# Refining a minibinder against an Entamoeba BRCT domain-containing protein

The starting design is a 65-residue helical minibinder that rests its first and third helices against a BRCT domain-containing protein from Entamoeba. All structures and binding outcomes here are computed, not measured.

Target sequence: MNSLSSKTINQQFFNGYIISLSGFSVQEKLIMKGMIEECGGMCTDDMNSSTITFLIAKALSSEKARCALRWGVPVLNFQWLFDCLKEGRVISINKYVLNTFSY

Starting binder: MSRREYFRTLARLVLEARRELYKEAPKEISEEEVERLIERSGNPPDFREGLFDLFEAVFEKLEEE

The two are predicted to dock like this:
């Protein structure tokens, strides 16, 4: 019966994570917000250095991304979120960090 | 949001993310692929079991091409 959870359905693995999004359309944000919240995370439009765990952005050129870089908040590619959901856990951010500078 | 809009939006998110991350050439998902995804998925899709199995299958198909 519970021989294997091949799809990894441990569903609250984002509990305690607060994630902001930058550069996505309204429809894209609705999907990403649903993904994060179904796994117990919080998705917010606010940029607050004391609460935001990660920013997910399309590029480093946005105002949100520049704020995150100044505060030392990691800025990640969307693939990180997708891969976390696929794995059913929070995975290492290392491969997903966007290039750190924009002028 | 309709199921078709959902899957089209998600496919675009993944393709654009991979292009930026791996510098792959972009590939677009056809309207026919979207229709097949809609027909295969539950309504609404189960995030845990249905969505990622289905999307992974489509994603693997797009990579083969």
């Amino acid at each position: 019966m519970n021989s294997l959870s091949s799809k990894t359905i441990n569903q609250q693995f984002f509990n305690g994570y607060i994630i902001s999004l930058s550069g996505f359309s309204v429809q894209e944000k609705l999907i990403m917000k649903g993904m994060i919240e179904e796994c117990g995370g919080m998705c917010t439009d606010d940029m607050n250095s004391s609460t935001i765990t990660f920013l997910i952005a399309k590029a480093l050129s946005s105002e949100k991304a520049r704020c995150a870089l100044r505060w030392g908040v990691p800025v990640l590619n969307f693939q990180w979120l997708f891969d976390c959901l696929k794995e059913g856990r929070v995975i290492s951010i290392n491969k997903y960090v966007l290039n750190t500078f924009s002028y | 949001m309709s199921r078709r809009e959902y899957f089209r939006t998600l496919a675009r998110l993944v393709l654009e993310a991979r292009r930026e991350l791996y510098k792959e050439a972009p590939k677009e998902i056809s309207e026919e692929e979207v229709e097949r995804l809609i027909e295969r998925s539950g309504n609404p899709p189960d995030f845990r079991e249905g969505l990622f199995d289905l999307f992974e299958a489509v994603f693997e198909k797009l990579e083969e091409e």

Binder helix 1 runs from target I31 across F78 and F82 to Y96, forming salt bridges with target E28 and K58. Helix 3 covers target F82, L85 and K86. Each variant edits the best binder so far, called the incumbent, and is compared with it.

## Variant 1: L21F

Binder L21, in helix 1, lies against target N77, Q79 and Y96. In this model, L21F appears to leave the binder no better or worse at binding. The ring also reaches target K95, but the pose shifts and binder A17 loses a backbone hydrogen bond to target N77, so gain and loss may cancel. The incumbent stays.

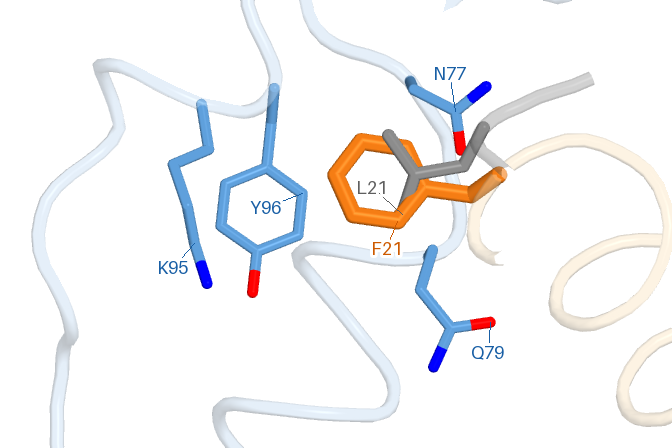
L21F beside target N77, Q79, K95 and Y96, with the old side chain gray, the new one orange and target residues blue. In every panel, a dashed line is a polar contact in that particular model; some don't hold up in repeat predictions, and the text doesn't count them.

## Variant 2: F47W and R48Q

In binder helix 3, F47 has no lasting target contact and R48 only grazes target I9. With F47W and R48Q, predicted binding is probably indistinguishable from the incumbent's. Neither new side chain engages the target, and neither edit is kept.

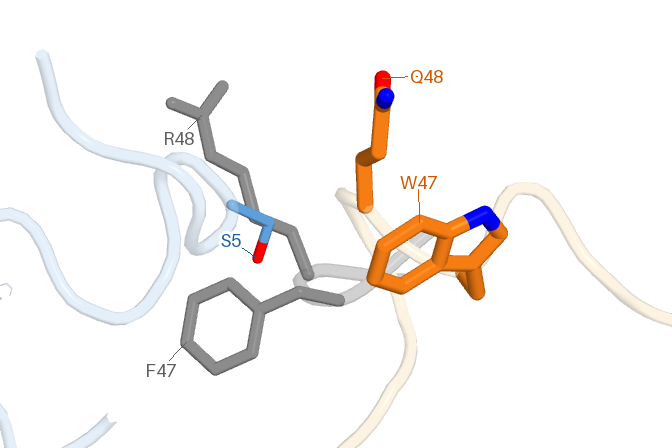
F47W and R48Q near target S5, with the old binder overlaid on the new pose.

## Variant 3: F47L

This edit shrinks binder F47, which sits off the interface. Placed in the incumbent, F47L leaves predicted binding where it was. Leucine also stays clear of the target, which likely explains the indifference. F47 remains.

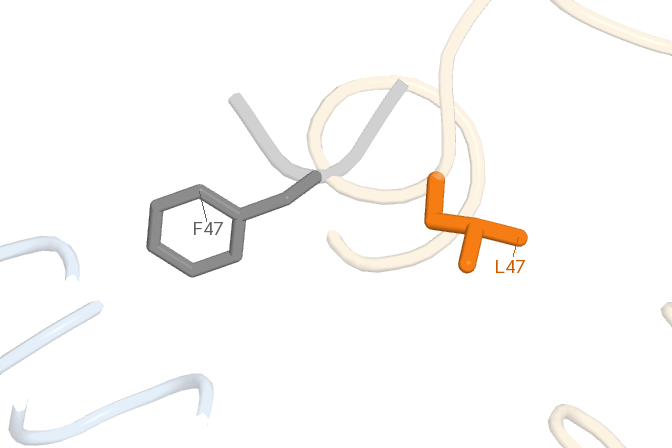
F47L, with the old binder overlaid on the new pose and no target residue near enough to draw.

## Variant 4: L10F and L21F

Binder L10 brushes target I31, M35 and F78, while binder L21 meets target N77, Q79 and Y96. Together, L10F and L21F make predicted binding stronger, and both are kept.

The pose shifts, F10 settles against target I31, M35 and F82, and F21 adds target K95. Since L21F alone was neutral, the gain plausibly comes from F10 filling a hydrophobic patch, perhaps with help from F21.

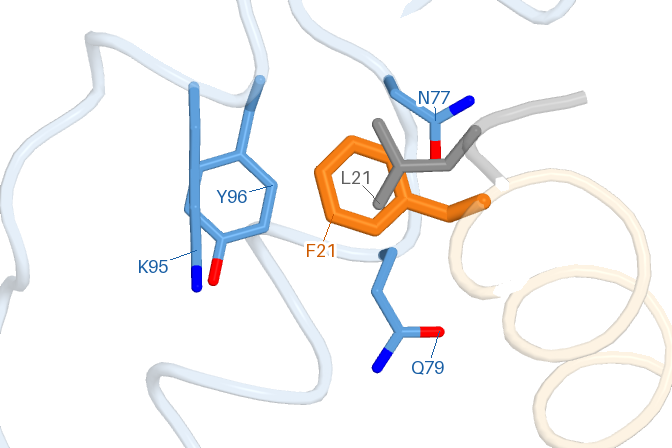
L21F with target N77, Q79, K95 and Y96.

## Variant 5: F59H

Binder F59, in helix 3, contacts target F82, L85 and K86. In the model, F59H appears to improve binding, and it joins the incumbent. Histidine retains only target K86, while binder F55 picks up target F82 and K86. A more polar ring may suit this charged edge of the hydrophobic surface.

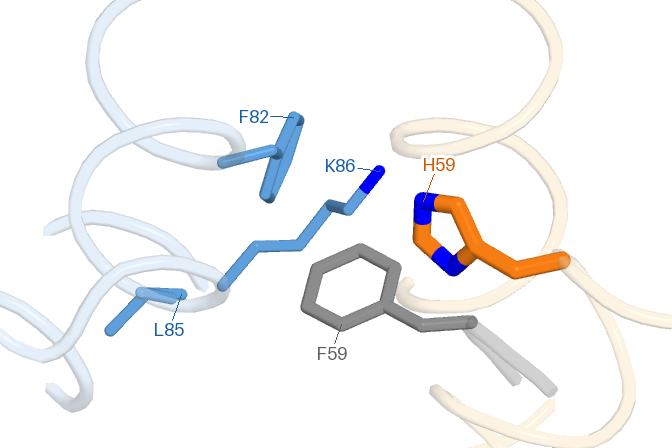
F59H with target F82, L85 and K86.

## Variant 6: Y6A

Binder Y6, early in helix 1, leans on target I31. With Y6A, the modelled complex is probably tighter, and the edit is carried forward.

Alanine only skims target Q27 and I31, but helix 3 gains contacts: binder R48 with target G34 and E37, and binder F52 with target E38. Removing the bulky ring may let the helices seat better.

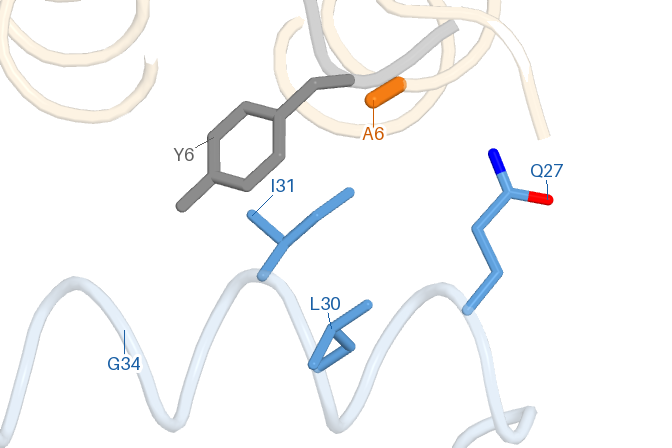
Y6A with target Q27, L30, I31 and G34.

## Variant 7: R40E

Binder R40, in helix 2, makes no sustained contact with the target. R40E leaves predicted binding unchanged and is dropped. Glutamate finds no partner either, so the charge reversal is probably too remote to matter.

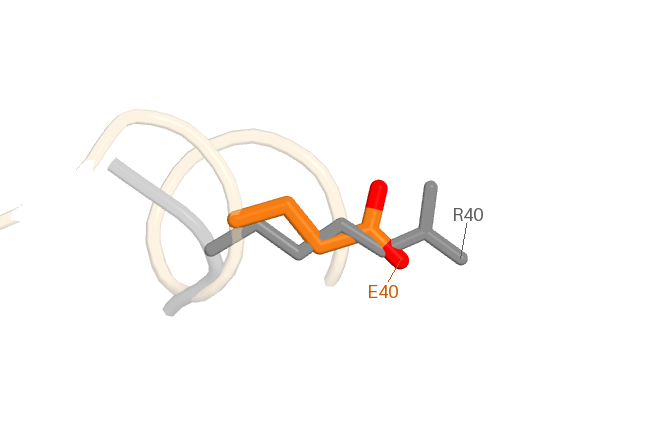
R40E, with no target residue near enough to draw.

## Variant 8: R48F

Binder R48 now lies against target G34 and E38 and forms salt bridges with target E37 and E38. R48F makes predicted binding no different. The ring covers target G34, M35 and E38, apparently trading charge pairing for hydrophobic contact of similar worth. The incumbent keeps R48.

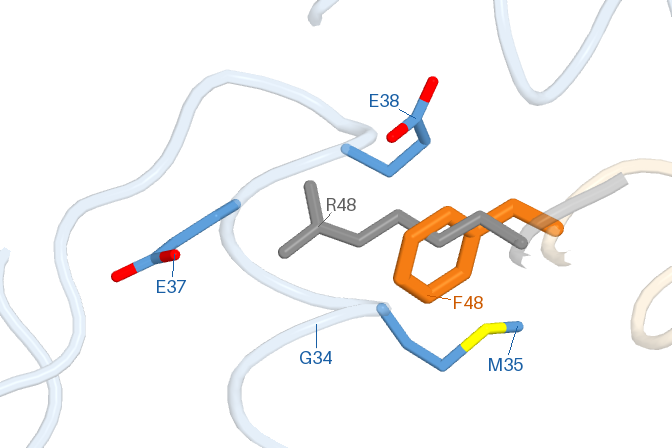
R48F with target G34, M35, E37 and E38.

## Variant 9: A17G and F52I

Binder A17 nestles against target F78, Q79 and F82, while binder F52 spans target I9, M35, E38, C39 and L85. In this model, A17G with F52I appears to leave the binder far worse at binding, and both are discarded.

G17 hardly reaches the target, and I52 loses target C39 and L85. Both remove nonpolar surface, and glycine can destabilize a helix, so either could be responsible.

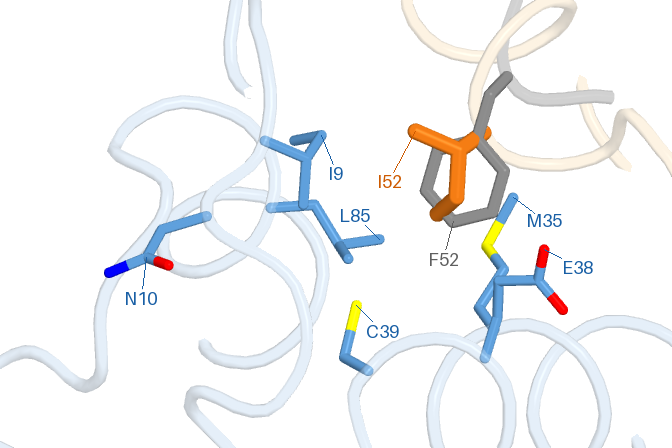
F52I with target I9, N10, M35, E38, C39 and L85.

## Variant 10: E20R and F21L

Binder E20 lightly touches target F78, and binder F21 rests on target N77, Q79, K95 and Y96. With E20R and F21L, predicted binding is probably much looser, so the incumbent stands.

The model cannot place this binder reliably, leaving no contacts to interpret. Repulsion between arginine and nearby target K58 is conceivable, but the two edits cannot be separated.

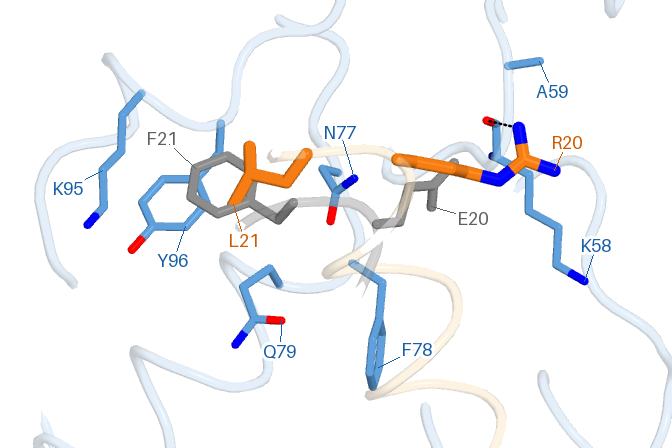
E20R and F21L with target K58, N77, F78, Q79, K95 and Y96.

## Variant 11: E20M and F55G

Binder E20 is marginal to the interface, whereas binder F55 covers target F82, L85 and K86. Placed in the incumbent, E20M and F55G shift predicted binding very unfavorably, and neither is kept.

M20 reaches target K58, but G55 scarcely touches target F82. The pose moves, and binder L13 and A17 lose that ring too. Uncovering target F82 is a plausible cause, though E20M may contribute.

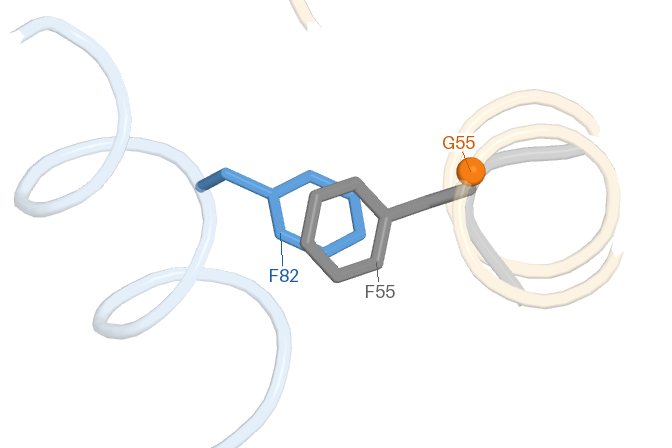
F55G with target F82, with the old binder overlaid on the new pose.

## Variant 12: F52I

Here binder F52, which reaches target I9, M35, E38, C39 and L85, is edited alone. F52I makes predicted binding much weaker and is rejected. Isoleucine holds no stable target contact, suggesting that its short, branched side chain cannot fill this pocket. This edit could by itself account for variant 9.

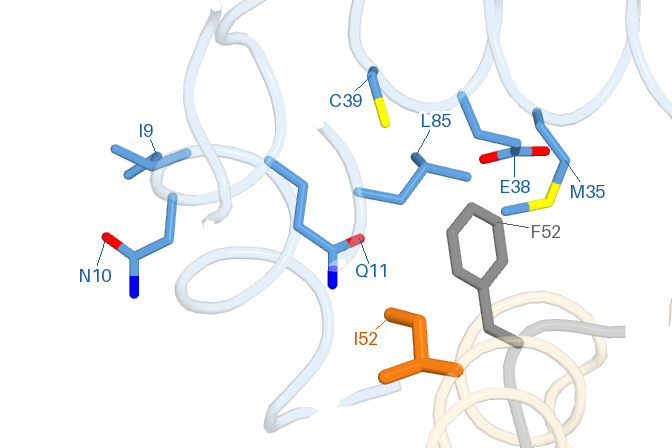
F52I with target I9, N10, Q11, M35, E38, C39 and L85.

## Variant 13: F55L

Binder F55 lies across target F82, L85 and K86. In this model, F55L appears to worsen binding, so F55 stays. Leucine keeps target L85 and K86 but loses F82, and salt bridges to target E37 and K86 disappear elsewhere. In this setting, ring-to-ring contact seems useful.

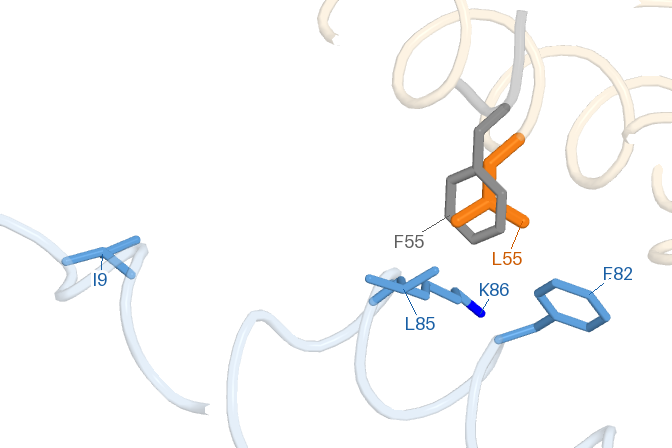
F55L with target I9, F82, L85 and K86.

## Variant 14: L13F

Binder L13 sits among target F24, E28, M32, F78 and F82. With L13F, the modelled complex is probably looser, and the incumbent holds. Phenylalanine meets the same residues, so the contacts do not explain the loss; crowding is one possibility.

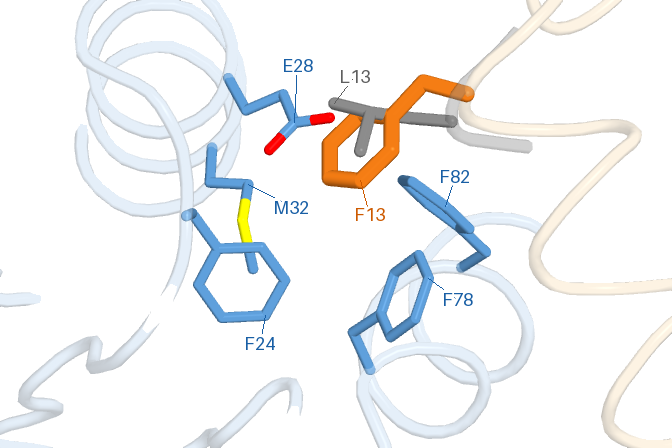
L13F with target F24, E28, M32, F78 and F82.

## Variant 15: R18Y, R48F and F55L

Binder R18 makes a backbone hydrogen bond with target Q79 and lies near the like-charged target K86. Binder R48 pairs with target E37 and E38, and binder F55 covers target F82, L85 and K86. Together, R18Y, R48F and F55L shift predicted binding favorably, and all are kept.

Y18 retains the hydrogen bond and rests against target Q79. F48 covers target G34, M35 and E38, and L55 now reaches target F82 alongside L85. Singly, R48F was neutral and F55L unfavorable, so R18Y may help by removing charge repulsion, or the edits may cooperate.

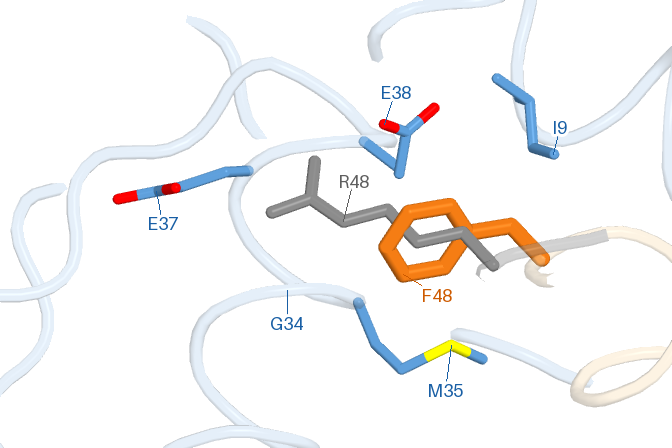
R48F with target I9, G34, M35, E37 and E38.

## Variant 16: S30T and H59Y

Binder S30 sits in a loop off the interface, while binder H59 touches target F82 and K86. S30T with H59Y makes predicted binding stronger, and both are adopted.

T30 remains out of contact. Y59 keeps both of histidine's partners and hydrogen bonds to target Q79 and D83 and to the backbone of F82 and D83. This again suggests a preference for a polar ring, although H59Y is not tested alone.

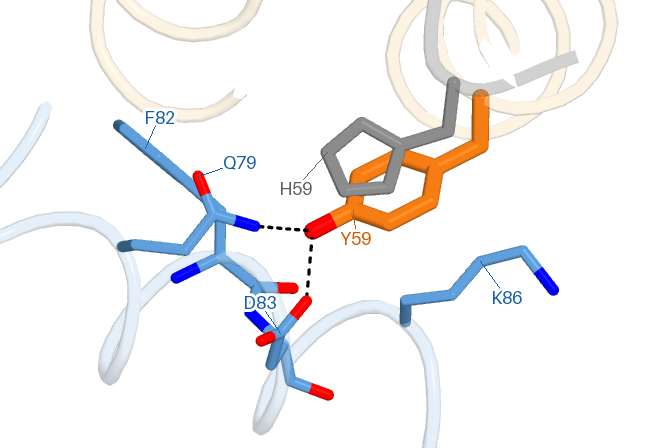
H59Y with target Q79, F82, D83 and K86.

## What this target wants

Variant 16 is the best design overall, with a confidently modelled interface and far better predicted binding than the start. It carries Y6A, L10F, R18Y, L21F, S30T, R48F, F55L and F59Y.

Final binder: MSRREAFRTFARLVLEAYREFYKEAPKEITEEEVERLIERSGNPPDFFEGLFDLLEAVYEKLEEE

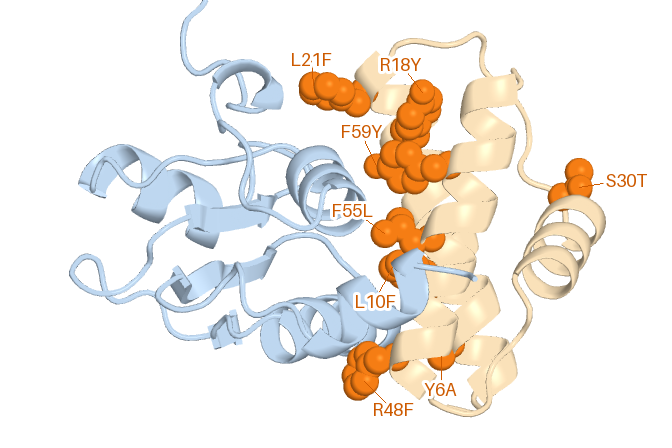
The final complex, with the target pale blue, the binder pale orange and side chains that differ from the start as orange spheres.

The predictions favor hydrophobic coverage of target I31, M35, F78, F82 and L85. Binder position 52 wants phenylalanine, position 13 prefers leucine, and position 6 does better small. F10, F21 and Y18 are favored in the combinations tested. Position 55 suits a substantial hydrophobic side chain, with leucine succeeding only alongside other edits.

At the rim, the models favor a polar ring at binder position 59, beside target Q79, D83 and K86. Binder E16 and E56 pair with target K58 and K86, though neither is varied. Binder position 48 accepts arginine or phenylalanine, and positions 40 and 47 matter little.

The predictions argue against isoleucine at binder position 52 and phenylalanine at 13. With less certainty, because the edits came in pairs, they also disfavor glycine at 17 or 55 and arginine at 20 combined with leucine at 21.